Biochemist: The target is an Hpt domain-containing protein from a Chloroflexota bacterium.

Target sequence: MPLDHSALEKYREFMGEDADAFIADLVQTFLTSAPKALEEMKTLLASEKRAEFVRAAHTLKSNSATVGANELRQLCEMMERQGNTVDAAALGTLLAQAVQEYQQAQNDLKALLGK

Starting nanobody sequence: DVQLVESGGGLVQAGGSLRVSCAASGRTSDLGGMGWFRQAPGKEREFVAAINLLSGNTYYADSVKGRFTISRDSAKNTVYLQMNSLKPEDTAVYYCAASRSFADIIRSRKLPEFYWGQGTQVTVSS

Here is the predicted structure of the unmutated complex.
């Protein structure tokens, strides 16, 4: 699914002259932190640290919403809600889907920055 | 959990300067943003300044640009707000805020993962 451009465009109204720099800052921060968060979530799941997994899912959900990566946001919401109740195999499937959705969001966000 | 403790508030004459500090403790290593808000009597809490803890970039409300500076002591998880050229309209309780998501600081919505300090009073007399 493509990015929801309206998520980032809201900041143009709020930030005025600083909007382009602020949006670039948000996008670059996401591109740096999200792959690290996904790798951390893999480790937390493998070591059965479910509370930490849920907290990481919550943070990635919010960061995904910020940049308009709504498919990744939805997967993070599922992992957040289910992280203490479903088995490791089910969470692993959701996490694999989130990695795939991140790759699509990464491509879209890099194209946005190249403009 | 993150706990935020503000300090450095007080009474200052118009045109003067004051620095307030916010010490963050607890689970601070994954914070994405910190910032300052203020609330004058009878008014809504308003954004003052924020720092992206990952990039180091800083952002300010128009009313304080050029007069206030937010900074961070990277070794201690402390942020500062240096307030220069203070005016009576800067009188407020100043609240420190933190979030694991930097953008949440800017949006300042009622989010469950948004941490607030208890505030420090700044009073600017004419």
């Amino acid at each position: 699914m493509p990015l929801d451009h309206s998520a980032l465009e809201k900041y143009r109204e709020f930030m005025g002259e600083d909007a382009d720099a602020f949006i670039a800052d948000l996008v670059q921060t996401f591109l740096t932190s999200a792959p690290k968060a996904l790798e951390e979530m893999k480790t937390l799941l493998a070591s059965e640290k479910r509370a930490e997994f849920v907290r990481a899912a919550h943070t990635l959900k919010s960061n995904s919403a910020t940049v308009g990566a709504n498919e990744l946001r939805q997967l993070c919401e599922m992992m957040e809600r289910q992280g203490n109740t479903v088995d490791a195999a089910a969470l692993g499937t959701l996490l694999a889907q989130a990695v795939q959705e991140y790759q699509q969001a990464q491509n879209d966000l890099k194209a946005l920055l190249g403009k | 959990d993150v706990q935020l403790v503000e300090s450095g508030g007080g009474l200052v004459q118009a045109g003067g300067s004051l620095r307030v500090s916010c010490a963050a403790s607890g689970r601070t290593s994954d914070l994405g943003g910190m910032g300052w808000f203020r609330q004058a009597p009878g008014k809504e809490r308003e954004f003052v300044a924020a720092i992206n803890l990952l990039s180091g970039n800083t952002y300010y409300a128009d009313s304080v640009k050029g007069r206030f500076t937010i900074s961070r002591d990277s070794a201690k998880n402390t942020v500062y707000l240096q307030m220069n050229s203070l005016k009576p309209e800067d009188t407020a309780v100043y609240y420190c805020a933190a979030s694991r998501s930097f953008a949440d600081i800017i949006r300042s919505r009622k989010l469950p993962e948004f941490y607030w300090g208890q505030g420090t009073q700044v009073t600017v007399s004419s």

Structural biologist: Every structure and every effect on binding discussed here is computed rather than measured.

Biochemist: Numbering sequentially along each chain, the first step is N57G in the nanobody's CDR2. What happens?

Structural biologist: Predicted affinity stays about level. Binder N57 lies against target D25 and hydrogen-bonds to it, whereas glycine hardly reaches it. A salt bridge also appears between binder D30 and target R55, so the lost bond may be either dispensable or compensated. The parent sequence, meaning the best design so far, is unchanged.

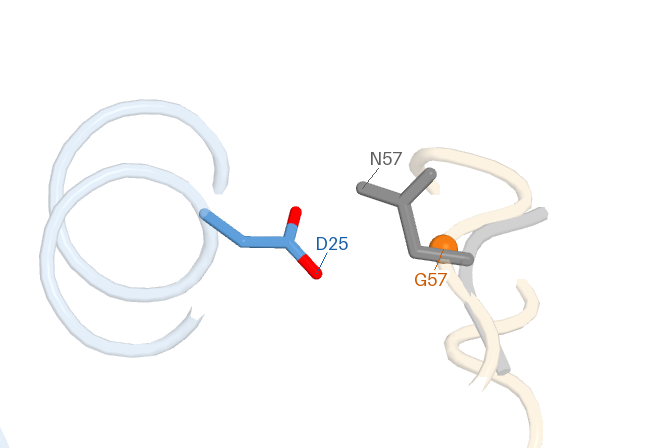
N57G beside target D25, with the old side chain in gray, the new one in orange and target residues in blue. These views use one predicted model apiece and draw its polar contacts as dashes; the discussion ignores those that don't recur across predictions.

Biochemist: What about a large side chain there, N57W?

Structural biologist: That is predicted to be harmless but no improvement, so N57 stays. Tryptophan covers target A21, F22 and D25 but gives up the hydrogen bond. Among other shifts, binder Y59 leaves target F22 and moves its hydrogen bond from target D25 to D18. The gains and losses may cancel.

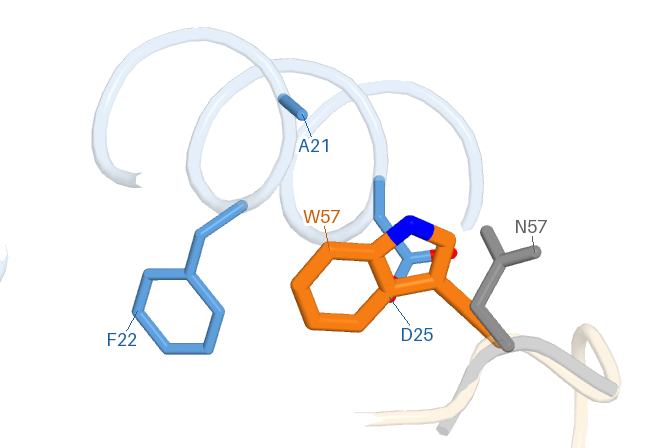
N57W with target A21, F22 and D25.

Biochemist: How does L54A, also in CDR2, fare?

Structural biologist: It is about equal by the score and is not carried forward. Leucine rests on target T29, which alanine only grazes. Binder S101 also loses its hydrogen bond to target N63, and binder A103 its contact with target T66. Apparently these contacts contribute little.

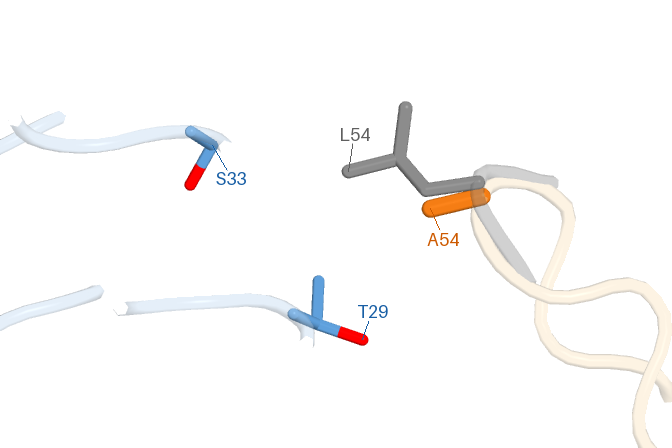
L54A near target T29 and S33.

Biochemist: The next step pairs L54I with R107M in CDR3. What is the result?

Structural biologist: Predicted affinity rises, and both mutations enter the parent sequence. Isoleucine sits on target T29 as leucine did. Binder R107 touches and hydrogen-bonds to target Y11, while methionine trades that bond for broader packing across target K10, Y11 and F14. The bond from binder S101 to target N63 disappears again. A flexible, nonpolar chain plausibly suits the two aromatic rings, but the mutations arrive together, so neither can claim the gain alone.

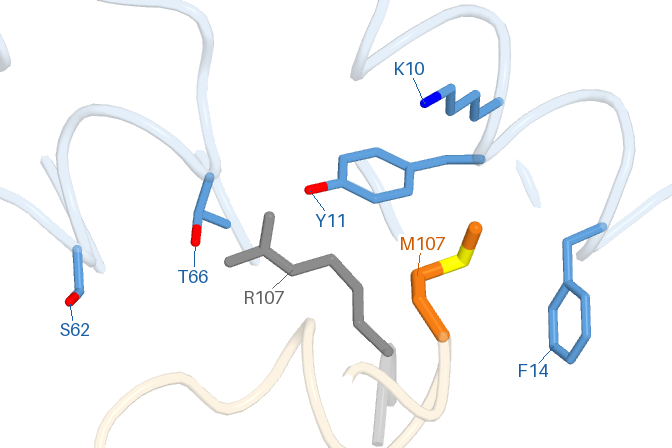
R107M among target K10, Y11, F14, S62 and T66.

Biochemist: What does R100K do in CDR3?

Structural biologist: The nanobody is predicted to bind more weakly, so arginine is retained. Binder R100 leans on target H58, despite lying near the like charge of target R55. Lysine keeps the positive charge but finds no stable contact. I infer that arginine's reach and flat guanidinium group matter more here than charge alone.

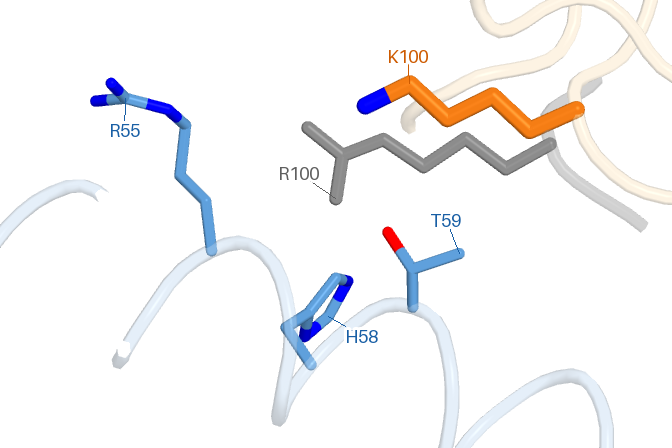
R100K with target R55, H58 and T59.

Biochemist: And A103I, further along that loop?

Structural biologist: It is expected to hurt, and alanine stays. Binder A103 already meets target Y11, L26 and T66. Isoleucine keeps those and adds target F22, so the contacts alone do not explain the decline. Perhaps a bulky, branched side chain crowds a space that a methyl group fills adequately.

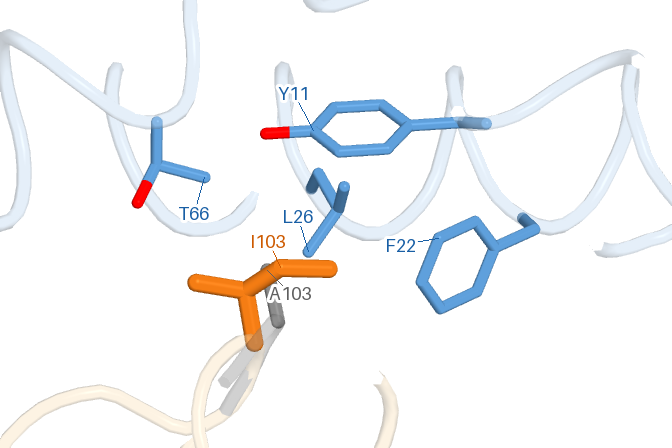
A103I among target Y11, F22, L26 and T66.

Biochemist: What comes of combining D30E in CDR1 with N52R in CDR2?

Structural biologist: Predicted affinity falls sharply, and neither mutation is kept. In the parent sequence, binder D30 forms a salt bridge with target R55, and binder N52 hydrogen-bonds to target D25 and T29. The mutant cannot be placed reliably on the target, so there are no new contacts to interpret. Arginine may be too long to replace a compact polar residue, but the glutamate could share the blame.

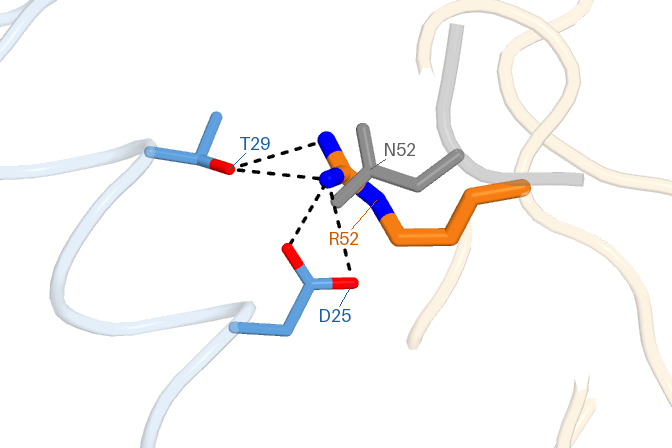
N52R with target D25 and T29.

Biochemist: And N52Y on its own?

Structural biologist: That is far inferior by the score, so N52 remains. Tyrosine lies against target D25, L26 and T29 but makes neither of asparagine's hydrogen bonds, and binder A103 loses touch with target L26. This suggests that position 52 needs a small, well-placed polar group, which would also fit the result with arginine.

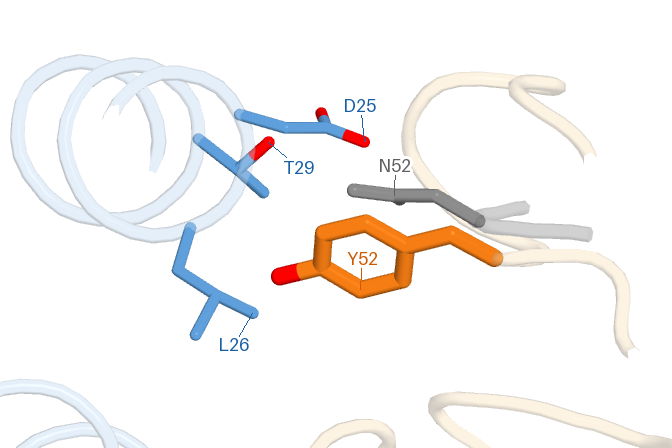
N52Y beside target D25, L26 and T29.

Biochemist: How about N57H together with E113D in CDR3?

Structural biologist: The pair is predicted to be harmful and is dropped. Histidine preserves asparagine's packing and hydrogen bond with target D25. Binder D113 touches target H58, as the glutamate did, and even adds a hydrogen bond to it. These contacts offer no clear reason for the loss, and I cannot assign it to either mutation.

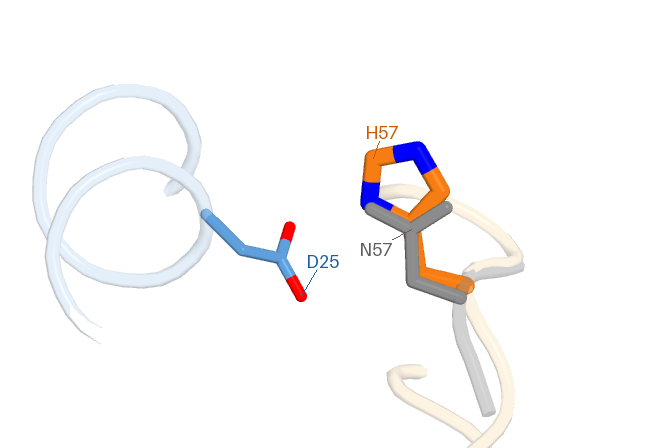
N57H next to target D25.

Biochemist: What is the effect of I106V in CDR3?

Structural biologist: This version is predicted to bind more tightly and becomes the parent sequence. Isoleucine contacts target F14 and F22, while valine, one carbon smaller, contacts target M15 and F22. Binder M107 also comes away from target K10. Valine may settle more comfortably into this hydrophobic patch, echoing the preference for the smaller residue at binder position 103.

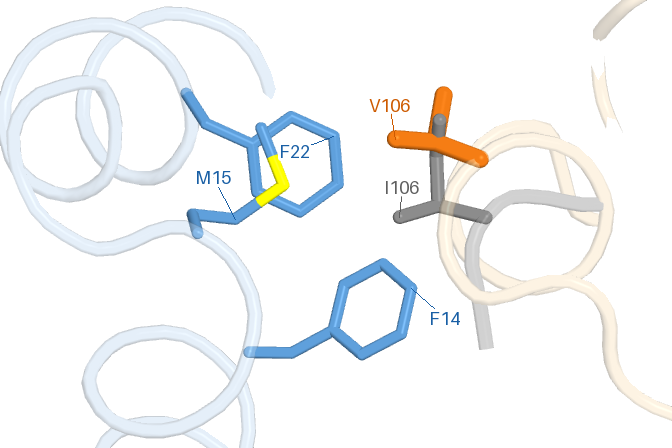
I106V with target F14, M15 and F22.

Biochemist: This step has Y59F in CDR2 and F102L in CDR3. How does it compare?

Structural biologist: Predicted affinity falls, so both are discarded. Without the tyrosine hydroxyl, binder F59 cannot hydrogen-bond to target D25, although it touches target M15, A21, F22 and D25. Binder L102 keeps phenylalanine's contact with target F22 and adds L26. Among changes elsewhere, binder R100 stops packing against target H58 and T59. The missing hydroxyl, the missing ring at 102 or those wider shifts could each be responsible.

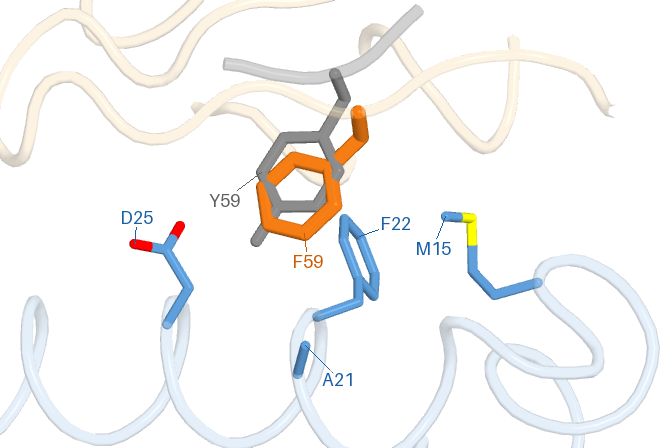
Y59F among target M15, A21, F22 and D25.

Biochemist: What happens with S55I in CDR2?

Structural biologist: It is inferior by the score, and serine stays. Binder S55 donates a hydrogen bond to target D25, whereas isoleucine simply rests against target D25 and Q28. Binder N52 loses its own bond to that aspartate too, although binder I54 gains contact with target T32. Covering a carboxylate with hydrocarbon while removing its polar partners probably costs more than the added packing returns.

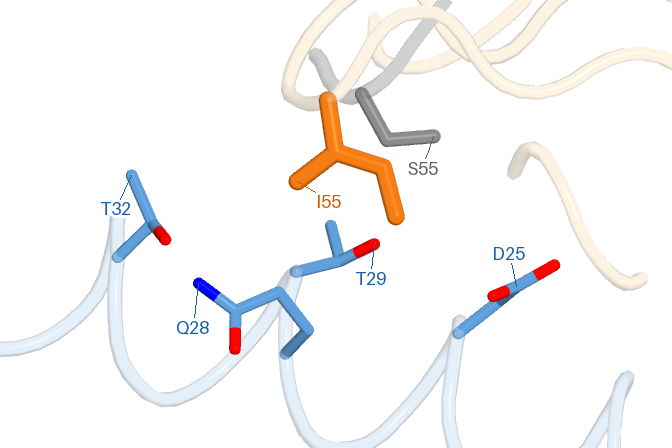
S55I near target D25, Q28, T29 and T32.

Biochemist: And F102Y in CDR3?

Structural biologist: That mutation is expected to help, and it joins the parent sequence. Tyrosine keeps the ring against target F22 and also reaches target L26. Meanwhile binder Y59 moves from target F22 and D25 to hydrogen-bond with target D18, and binder V106 leaves target M15. The new hydroxyl has no evident hydrogen bond to the target, so better seating of the ring is one possible explanation. It is tentative, since the L26 contact and the Y59 shift each appear in earlier mutants that bring no gain.

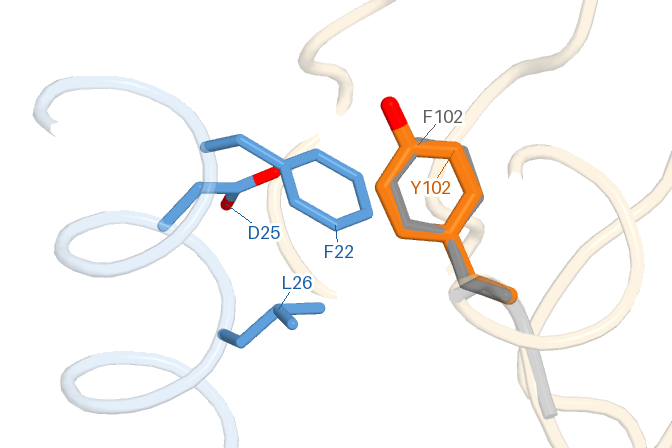
F102Y with target F22, D25 and L26.

Biochemist: What does R100F do?

Structural biologist: Binding is predicted to be weaker, so arginine stays. In the current parent sequence, binder R100 hydrogen-bonds to target H58 and T59 and lies along both, as well as target S62. Phenylalanine removes the like charge near target R55 but keeps only the packing with H58 and S62. As with lysine, the likely cost is losing contacts that arginine's long, polar side chain can make.

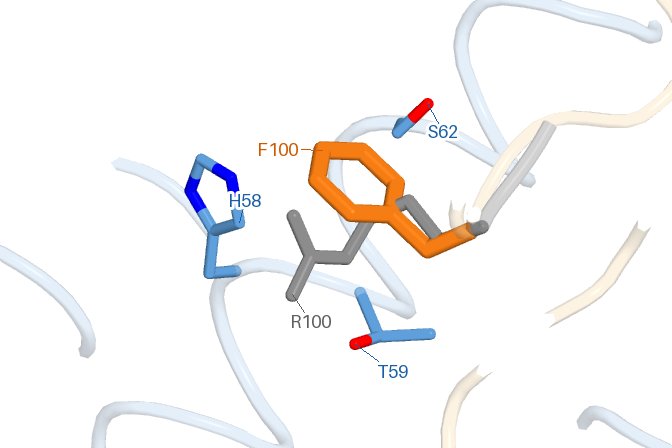
R100F beside target H58, T59 and S62.

Biochemist: How does N57S fare alongside M107P?

Structural biologist: Together they are predicted to be very harmful, and neither is adopted. Serine keeps the hydrogen bond to target D25 without asparagine's packing. Methionine's contacts with target Y11 and F14 shrink to proline's faint brush with F14. Binder Y59 and R100 also lose their hydrogen bonds to target D18 and H58, respectively. Proline restricts the backbone and might distort CDR3, though this step cannot separate the two mutations.

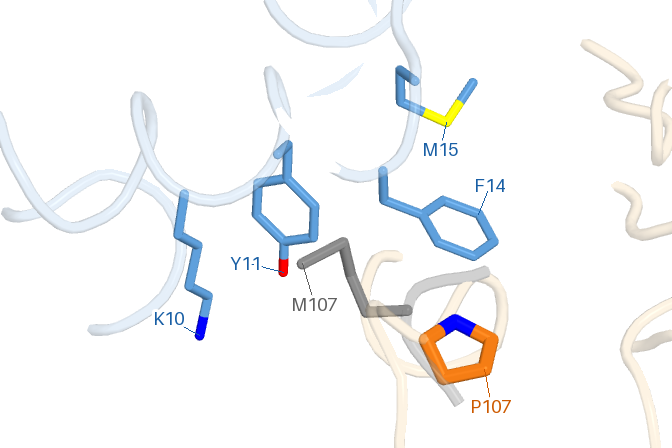
M107P with target K10, Y11, F14 and M15.

Biochemist: And N57S with K110N in CDR3?

Structural biologist: Predicted affinity barely moves, and the parent sequence stands. Serine again hydrogen-bonds to target D25, and neither lysine nor asparagine at binder position 110 makes a lasting contact. Since N57S is tolerated here, proline is the likelier cause of the previous decline.

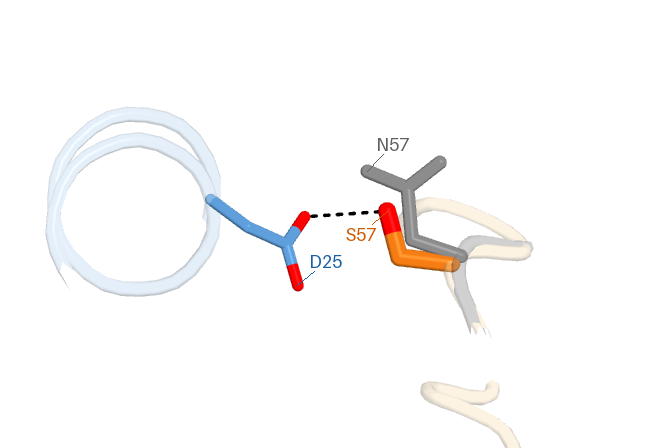
N57S next to target D25.

Biochemist: Which design is best overall?

Structural biologist: The one carrying L54I, F102Y, I106V and M107 in place of R107, which is predicted to bind far more tightly than the starting nanobody.

Its sequence is: DVQLVESGGGLVQAGGSLRVSCAASGRTSDLGGMGWFRQAPGKEREFVAAINLISGNTYYADSVKGRFTISRDSAKNTVYLQMNSLKPEDTAVYYCAASRSYADIVMSRKLPEFYWGQGTQVTVSS

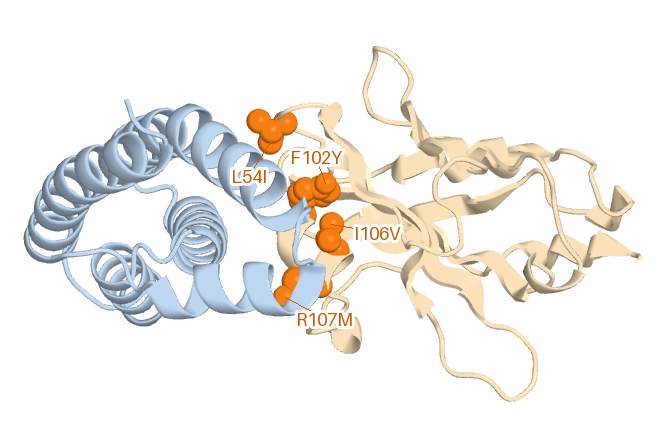
The whole final complex, with the target in pale blue, the binder in pale orange and side chains that differ from the start as orange spheres.

Biochemist: So what does this target want from a binder?

Structural biologist: The predictions favor closely fitted CDR3 packing on the helical surface formed by target Y11, F14, F22 and L26. In the binder, that means tyrosine at 102, small alanine at 103 and valine at 106. Flexible, nonpolar methionine at 107 also appears to suit it, although its benefit is seen only together with L54I.

Around that patch, they favor polar partners. Binder N52 hydrogen-bonds to target D25 and T29, binder S55 to target D25, and binder R100 to target H58 and T59. The best model also has binder Y59 and K65 engaging target D18, and binder D30 pairing with target R55, though none of these is tested alone. Binder positions 54 and 57 are comparatively tolerant.

The predictions argue against bulky replacements at binder positions 52, 55 and 103, against lysine or phenylalanine at 100, and probably against proline at 107. Touching more of the target is not enough to raise predicted affinity, especially when it costs the hydrogen bonds from binder N52 and S55.